Editing a minibinder against a YopX domain protein

We start with a minibinder of 68 residues, arranged in two helices against a YopX protein domain-containing protein from Bacteroidales. Every structure and outcome here is a computed prediction, untested by experiment.

Here is the target: MKIESIKFKAKRLDGKGWAIGDLLHSYENGAIIVPIEGGGAFSVDPSTVCQFTGLKDCKGNELYEHDVIKNYPFIPSEIVWSEELSGYYLTYANGKIYEKPLGHYLSLGKFIAVGNKFDKEK

And here is the starting design: NRKLRKELRESKKAYAEAKKDMRAKKKALKNPNLSSDKKSEYRKQIILLGEFMIGLKKNIKELEEALQ

Structure prediction before any mutation:
């Protein structure tokens, strides 16, 4: 596993969007993200912590847990961690996971990230 | 439930569009002048579309049963 694949994103508590970098836990159920390129440390909402999958979409965007990806004409699909299968999978609208791991589908089609579960968007 | 009906409509639409796209790509593969890069891309997309349609069909059946 490459060290640069070990990183997280989460929503900043100051409302200024996502922080990306090293995740630190705190004693009081808090979480801090320290960006790899510096610039400080950000308190984040621990319920929004998303791990980097190690994979990119067809445009080179890094894909994180709970990101929503789309390959027209398919409906958008959320990336989820499967505890049972120990891997990242795509989901159908009803929450069921696709049969094969995320990387299988990325190898077959041109998917593009369009958002994340924790965005406030419809 | 209204969320289930919306999900069913969207799933049926996605299935129909995937089927249409698969037909178009299979037809395009019959052209011997298609570049090898495009042939490879279309074959991968046909595999993806087929697997997607199988999963969608199962989910549509379950949604229809849940609404009845």
């Amino acid at each position: 596993m490459k060290i640069e694949s070990i990183k997280f994103k989460a929503k900043r508590l100051d409302g200024k969007g996502w922080a990306i970098g090293d995740l630190l836990h705190s004693y009081e159920n808090g979480a801090i993200i320290v960006p790899i390129e510096g610039g400080g440390a950000f308190s984040v909402d621990p319920s929004t912590v998303c791990q980097f999958t190690g994979l990119k979409d067809c445009k080179g965007n890094e894909l994180y847990e709970h990101d929503v990806i789309k390959n027209y004409p398919f409906i958008p699909s959320e990336i989820v961690w499967s505890e049972e299968l120990s891997g990242y999978y795509l989901t159908y609208a009803n929450g069921k996971i696709y049969e094969k791991p995320l990387g299988h589908y990325l190898s077959l089609g041109k998917f593009i990230a369009v958002g994340n579960k924790f965005d406030k968007e419809k | 439930n209204r969320k289930l009906r919306k999900e069913l409509r969207e799933s049926k639409k996605a299935y129909a569009e995937a089927k249409k796209d698969m037909r178009a790509k299979k037809k395009a593969l019959k052209n011997p002048n298609l570049s090898s890069d495009k042939k490879s891309e279309y074959r991968k997309q046909i595999i993806l579309l087929g697997e997607f349609m199988i999963g969608l069909k199962k989910n549509i059946k379950e949604l229809e049963e849940a609404l009845q």

The binder's second helix makes most of the contact. Its Leu48, Leu49 and Phe52 gather around target Phe74, while Lys44 and Ile47 rest on target Leu108. Its Glu41, Glu51 and Glu62 form salt bridges with target Lys110, Lys100 and Lys96, respectively, and Asn59 hydrogen-bonds to target Asn94. The first helix reaches the target through Glu7 and Glu17. Throughout, residues numbered above 68 are the target's, and the others are the binder's.

Each candidate is made from the best design so far, which we call the incumbent.

Our first candidate changes glutamate 51 to asparagine. The glutamate forms a salt bridge with target Lys100 and a hydrogen bond to His104. The complex bearing this edit is likely looser than the incumbent's, so we keep the starting design. Asn51 cannot be placed reliably, but a shorter, neutral side chain presumably gives up both reach and charge pairing.

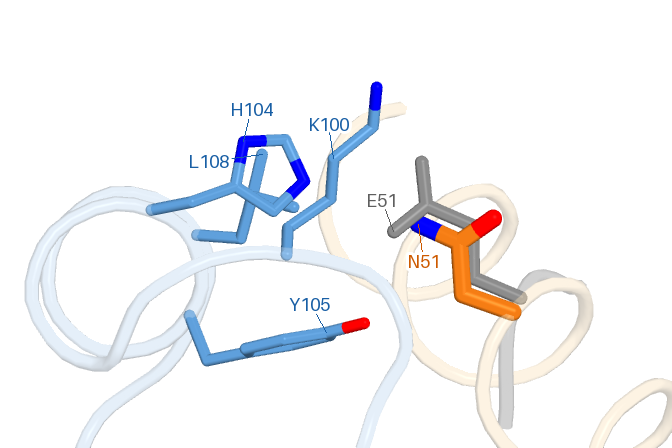
Glutamate 51 to asparagine, with the old side chain gray, the new one orange, and target Lys100, His104, Tyr105 and Leu108 blue. Here and below, any dashes link polar atoms that lie close in one sampled model; a bond that most other predictions lack is treated as absent in the text.

Next come leucine 49 to tyrosine and leucine 63 to isoleucine, both in the second helix. Leu49 lies against target Phe74, and Leu63 has no lasting contact. We flag this pair as probably far tighter, and it becomes the incumbent. Tyr49 keeps Phe74, adds Pro73 and hydrogen-bonds to the backbone of Tyr72, while binder Ala18 also settles against Phe74. Ile63 stays unengaged, so the tyrosine's wider coverage of this loop is the likelier explanation, though the edits are not tested separately.

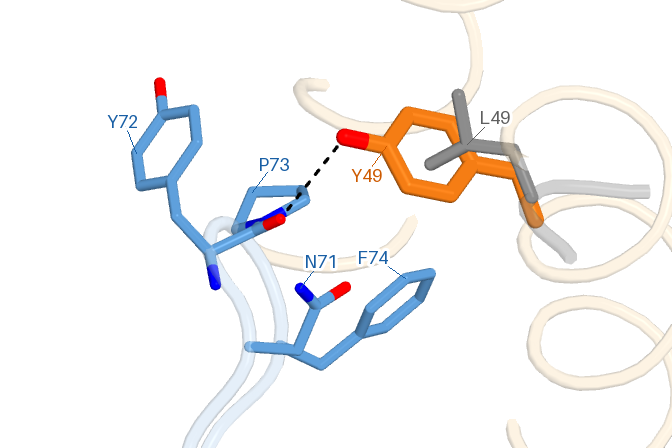
Leucine 49 to tyrosine, beside target Asn71, Tyr72, Pro73 and Phe74.

In the first helix, we try alanine 14 to serine, where the alanine touches target Phe74. With serine in place, predicted binding is about the same, and the incumbent stays. The hydroxyl bonds to the backbone of Pro73 and Ile75, but binder Tyr49 loses its hydrogen bond, so gains and losses may cancel.

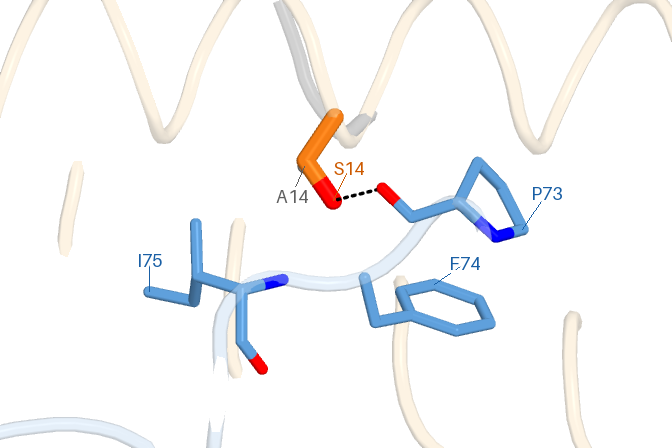
Alanine 14 to serine, beside target Pro73, Phe74 and Ile75.

Now take alanine 66 to glutamine, near the binder's end and off the interface. Once it is introduced, the modelled interaction persists unaltered, and we leave the edit behind. Glutamine finds no partner either, which probably explains the indifference.

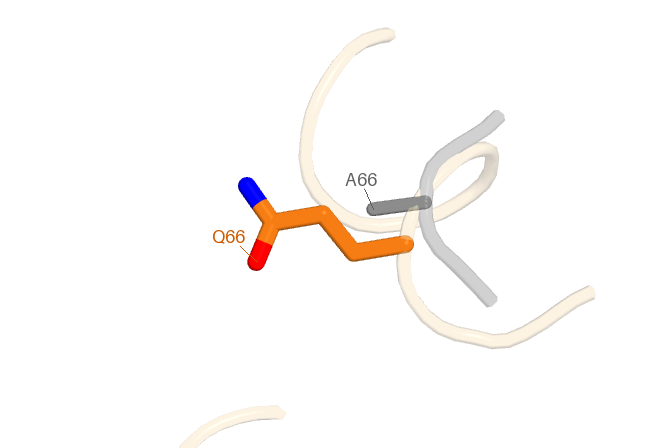
Alanine 66 to glutamine, with no target residue close enough to draw.

We then pair glutamate 10 to leucine with glutamate 17 to aspartate. Glu10 grazes target Ile75, and Glu17 rests on Pro73. The resulting complex is likely no different from the incumbent's, so neither edit is kept. Each replacement makes the same contact as before, suggesting that neither a greasier residue at 10 nor a shorter acid at 17 offers anything new.

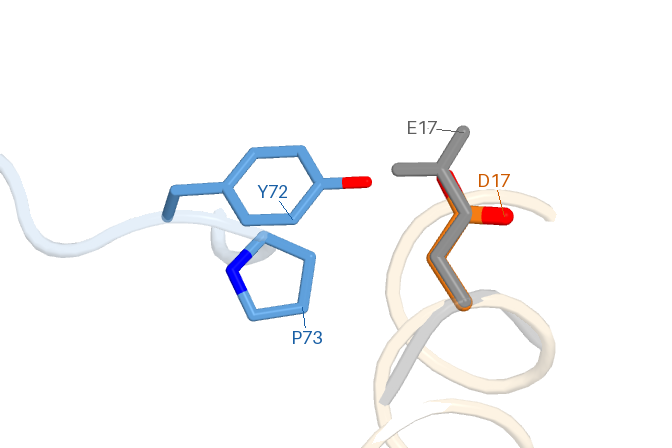
Glutamate 17 to aspartate, beside target Tyr72 and Pro73.

One turn along the first helix, consider aspartate 21 to leucine. The aspartate has no regular contact with the target. This one is probably tighter than the incumbent, and we carry it forward. Leu21 lies against Tyr72 and Pro73, whose rings plausibly suit a hydrocarbon better than a short acid, and binder Glu17 now reaches Tyr72 too. Tyr49 loses its hydrogen bond, so that bond appears dispensable.

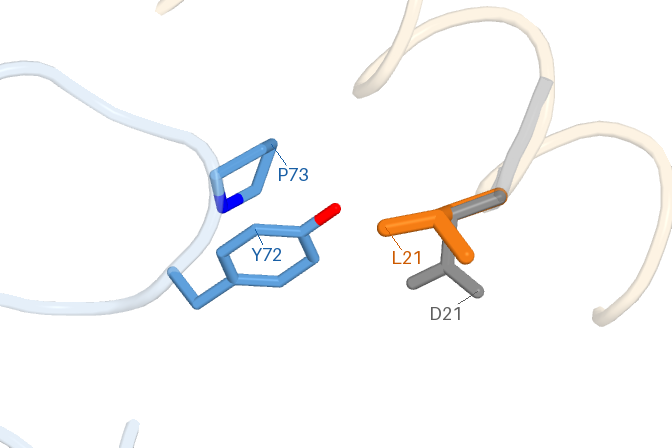
Aspartate 21 to leucine, beside target Tyr72 and Pro73.

What about glutamate 10 to glutamine? The glutamate still only brushes target Ile75. With the amide in place, expected binding is about the same, and the incumbent holds. Gln10 sits more fully against Ile75, but that contact apparently adds little.

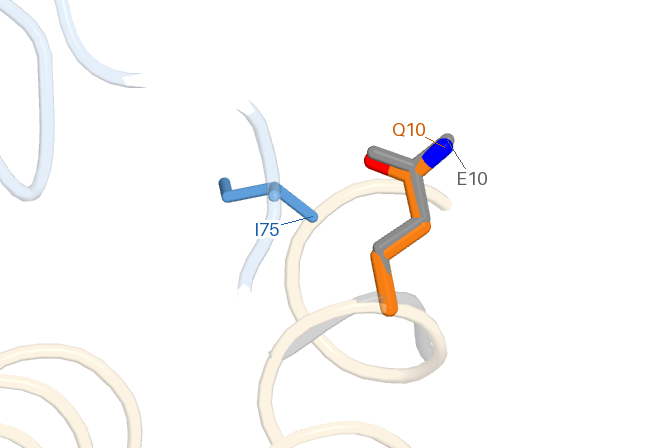
Glutamate 10 to glutamine, beside target Ile75.

The next candidate combines glutamate 10 to glutamine, glutamine 45 to glutamate, phenylalanine 52 to methionine and isoleucine 54 to valine. Phe52 sits among target Phe74, Tyr98, Tyr105 and Phe111. Glu10 skims Ile75, Gln45 skims Leu108, and Ile54 is unengaged. Once these edits are introduced, the predicted interaction strengthens, and all four enter the incumbent.

Met52 meets the same aromatic rings, and the other edited positions stay peripheral. Binder Tyr49 regains its hydrogen bond but leaves Pro73, while Ala18 reaches Pro73 and Met53 reaches Phe74. A flexible methionine may fit the aromatic cluster more comfortably than a rigid ring, but we cannot assign it the credit.

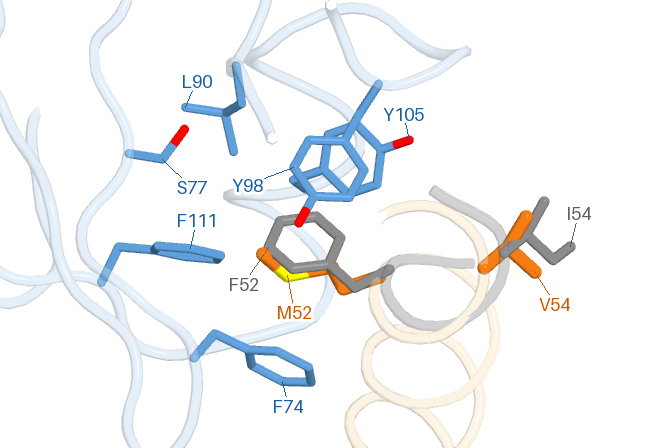
Phenylalanine 52 to methionine and isoleucine 54 to valine, with target residues including Phe74, Tyr98, Tyr105 and Phe111.

We turn to glutamate 41 to lysine and glutamate 62 to aspartate. By now Glu41 only grazes target Lys110, while Glu62 still pairs with Lys96. The complex bearing both is likely no different from the incumbent's, and we keep neither. Lys41 loses touch with the target, and Asp62 preserves the salt bridge. Reversing the charge at 41 may cost little because that contact is already marginal.

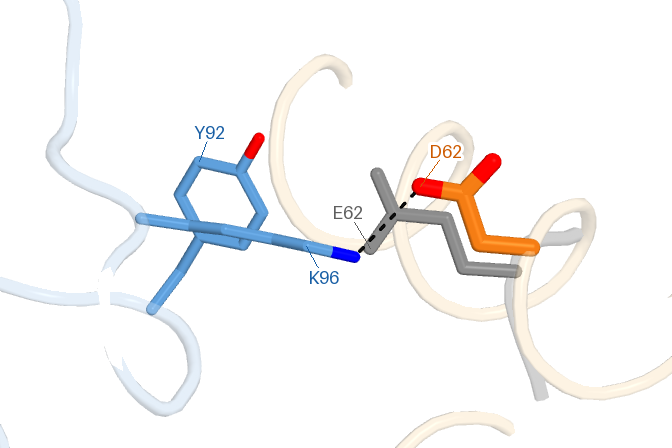
Glutamate 62 to aspartate, beside target Tyr92 and Lys96.

Now we have glutamate 17 to lysine, leucine 48 to phenylalanine and methionine 53 to leucine. Glu17 hydrogen-bonds to target Tyr72 and touches Pro73, Leu48 meets Tyr105, Leu108 and Phe111, and Met53 touches Phe74. We flag the set as probably indistinguishable from the incumbent, which stays. Phe48 trades Tyr105 for Asn71, Phe74 and Gly109, but Leu53 disengages, and positions 17 and 49 lose their hydrogen bonds to Tyr72. The larger ring may just offset those losses.

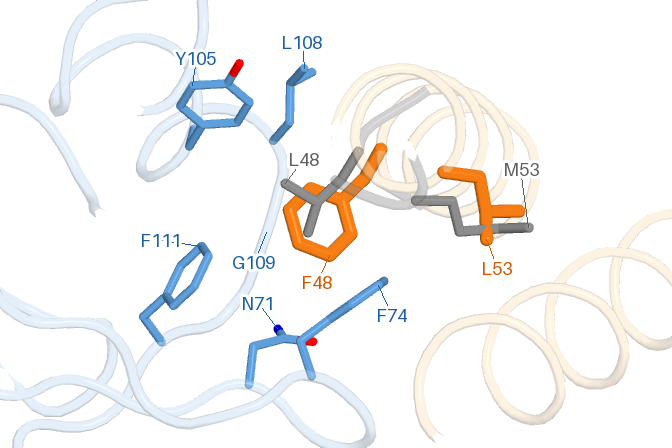
Leucine 48 to phenylalanine and methionine 53 to leucine, with target residues including Phe74, Tyr105, Leu108 and Phe111.

Next are glutamate 7 to alanine, alanine 14 to serine and lysine 61 to alanine. In this incumbent, neither Glu7 nor Lys61 holds a contact, and Ala14 just brushes target Pro73, Phe74 and Ile75. With these edits in place, predicted binding is stronger, and we adopt all three.

Ala7 tucks against Ala93 and Asn94. Ser14 bonds to the backbone of Pro73 and rests on Ile75, and the backbone of binder Gly55 gains a hydrogen bond to Tyr92. Serine alone made no difference earlier, so the gain may come from trimming the long charged side chains, or from serine in its new surroundings.

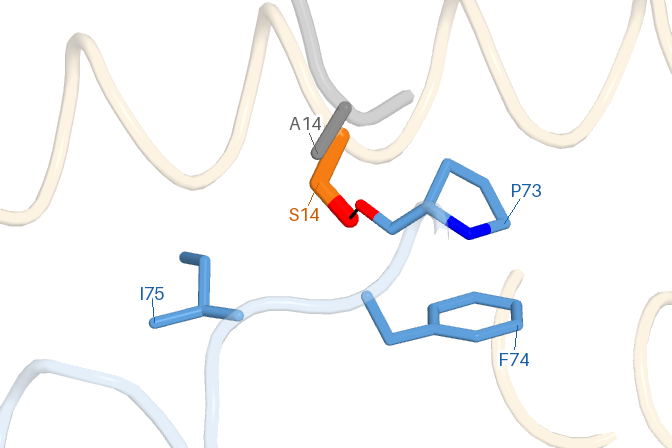
Alanine 14 to serine, with target Pro73, Phe74 and Ile75.

We follow with serine 14 to alanine and glutamate 62 to aspartate, replacing the residues bonded to target Pro73 and Lys96. Once both are introduced, the computed interaction is essentially unchanged, and the incumbent remains. Ala14 only skims its loop, and Asp62 hardly reaches Lys96. Neither the hydrogen bond nor the salt bridge seems essential.

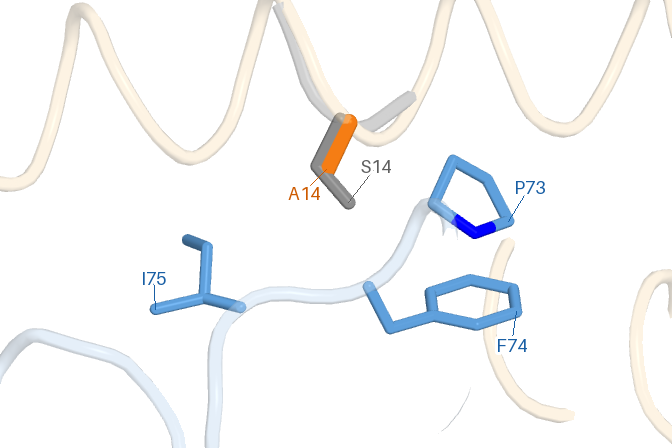
Serine 14 to alanine, beside target Pro73, Phe74 and Ile75.

Consider alanine 18 to tyrosine with leucine 21 to lysine. Ala18 lies against target Phe74, and Leu21 against Tyr72 and Pro73. This complex is likely looser than the incumbent's, so we drop the pair. Tyr18 merely grazes Asn71, Lys21 keeps the leucine's partners, and binder Ser14 and Glu17 lose their hydrogen bonds. The tyrosine may be too bulky here, or the lysine's charge may suit those rings poorly.

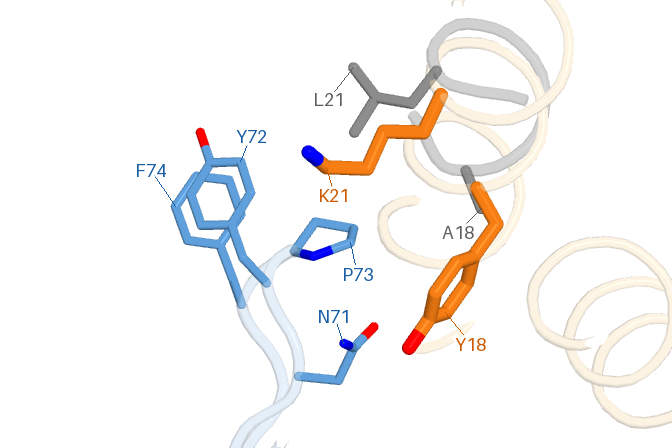
Leucine 21 to lysine and alanine 18 to tyrosine, beside target Asn71, Tyr72, Pro73 and Phe74.

Then comes lysine 13 to arginine, at a first-helix position with no lasting target contact. It is probably indistinguishable from the incumbent, and we pass over it. Arginine also stays unengaged and keeps the same charge, so the target presumably sees little change.

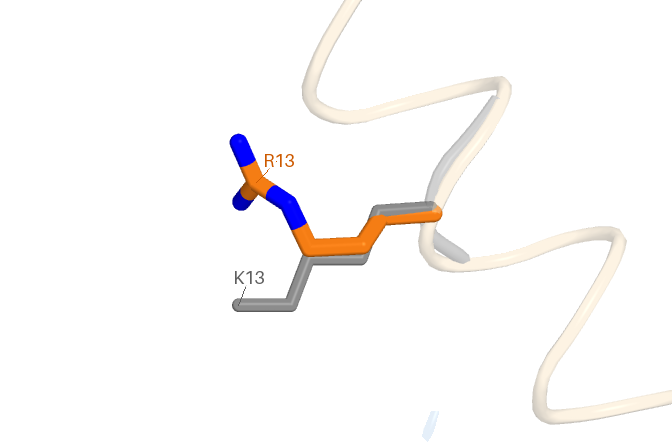
Lysine 13 to arginine, with no target residue near enough to show.

We try glutamine 10 to asparagine with glutamate 45 to threonine. Gln10 now rests on target Ile75, and Glu45 brushes Leu108. With both in place, expected binding is about the same, so the incumbent stands. The replacements keep those contacts. Binder Ala7 leaves Ala93 and Asn94, and Glu41 loses a salt bridge it had regained with Lys110, suggesting that these outlying contacts matter little.

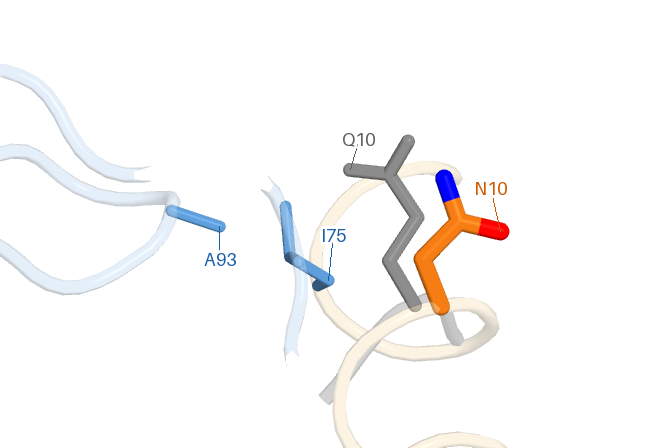
Glutamine 10 to asparagine, beside target Ile75 and Ala93.

Now take glutamate 17 to tyrosine. The glutamate lies along target Tyr72 and Pro73, hydrogen-bonding to the former. Once the ring is introduced, the modelled interaction holds level, and we retain glutamate. Tyr17 covers Pro73 and Phe74, but the hydrogen bonds from positions 14, 17 and 49 disappear. New packing may compensate for the lost polar contacts.

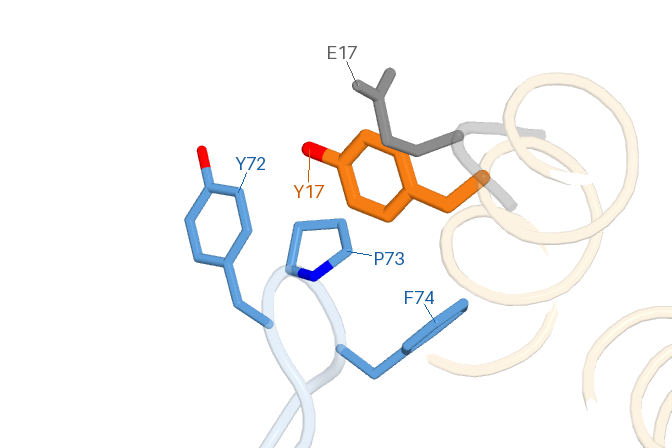
Glutamate 17 to tyrosine, beside target Tyr72, Pro73 and Phe74.

Another candidate combines alanine 7 to lysine, glutamate 17 to leucine, leucine 21 to tyrosine and tyrosine 49 to phenylalanine. Ala7 touches target Ala93 and Asn94, while the others hold the stretch from Tyr72 to Phe74. The complex bearing these edits is likely looser than the incumbent's, and none is kept.

Lys7 bonds to the backbone of Ala93. Leu17 and Phe49 still meet Pro73, but their side chains cannot hydrogen-bond to Tyr72, and Tyr21 touches Tyr72 alone. A poorer overall fit to this loop is plausible, though no single edit can be blamed.

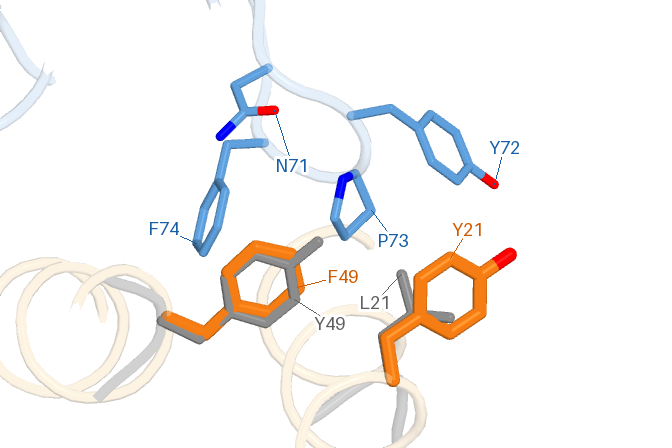
Tyrosine 49 to phenylalanine and leucine 21 to tyrosine, beside target Asn71, Tyr72, Pro73 and Phe74.

We also try alanine 18 to proline with leucine 56 to methionine. Both old residues touch target Phe74, and Leu56 also meets Tyr92. We flag this pair as probably looser, and the incumbent stays. Pro18 contacts Pro73 and Phe74, Met56 keeps only Phe74, and binder Ser14 loses its hydrogen bond. Proline may distort the first helix, and the lost packing against Tyr92 may also matter.

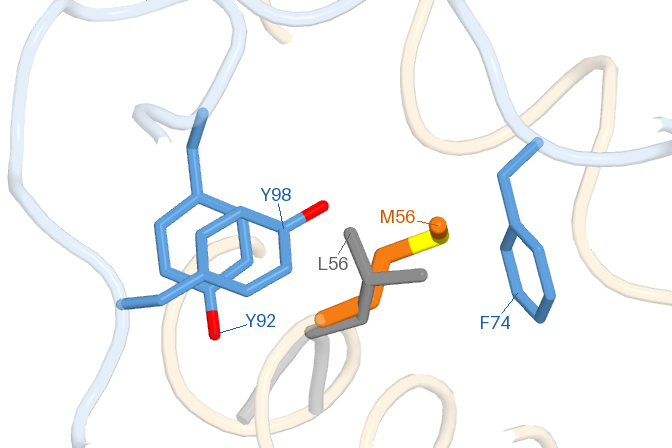
Leucine 56 to methionine, beside target Phe74, Tyr92 and Tyr98.

The best design overall is therefore the candidate that brought in Ala7, Ser14 and Ala61, on top of Tyr49, Ile63, Leu21, Gln10, Glu45, Met52 and Val54. It is predicted to bind far better than the start, and its interface is modelled with confidence.

Here is its sequence: NRKLRKALRQSKKSYAEAKKLMRAKKKALKNPNLSSDKKSEYRKEIILYGEMMVGLKKNIAEIEEALQ

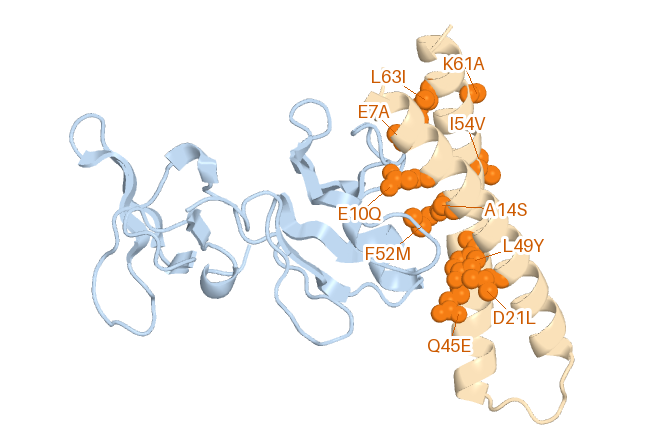
The final complex, with the target pale blue, the binder pale orange, and side chains that differ from the start as orange spheres.

So what does this target want? The predictions favor covering its loop from Tyr72 to Ile75 with both helices. That means tyrosine at binder position 49, part of the largest gain, and leucine at 21, the one gain traced to a single edit, with small residues at 14 and 18. They also favor hydrophobic side chains at 48, 52 and 56, here leucine, methionine and leucine, against the target's aromatic rings and Leu108. Among charged contacts, the best supported is Glu51, facing target Lys100 and His104.

The predictions are tolerant at binder positions 10, 13, 17, 41, 45, 62 and 66, and an added hydrogen bond does not reliably help. They argue against asparagine at 51. With less certainty, because the edits came in groups, they also argue against bulk or proline at 18, lysine or tyrosine at 21, methionine at 56, and removing the hydroxyl from Tyr49.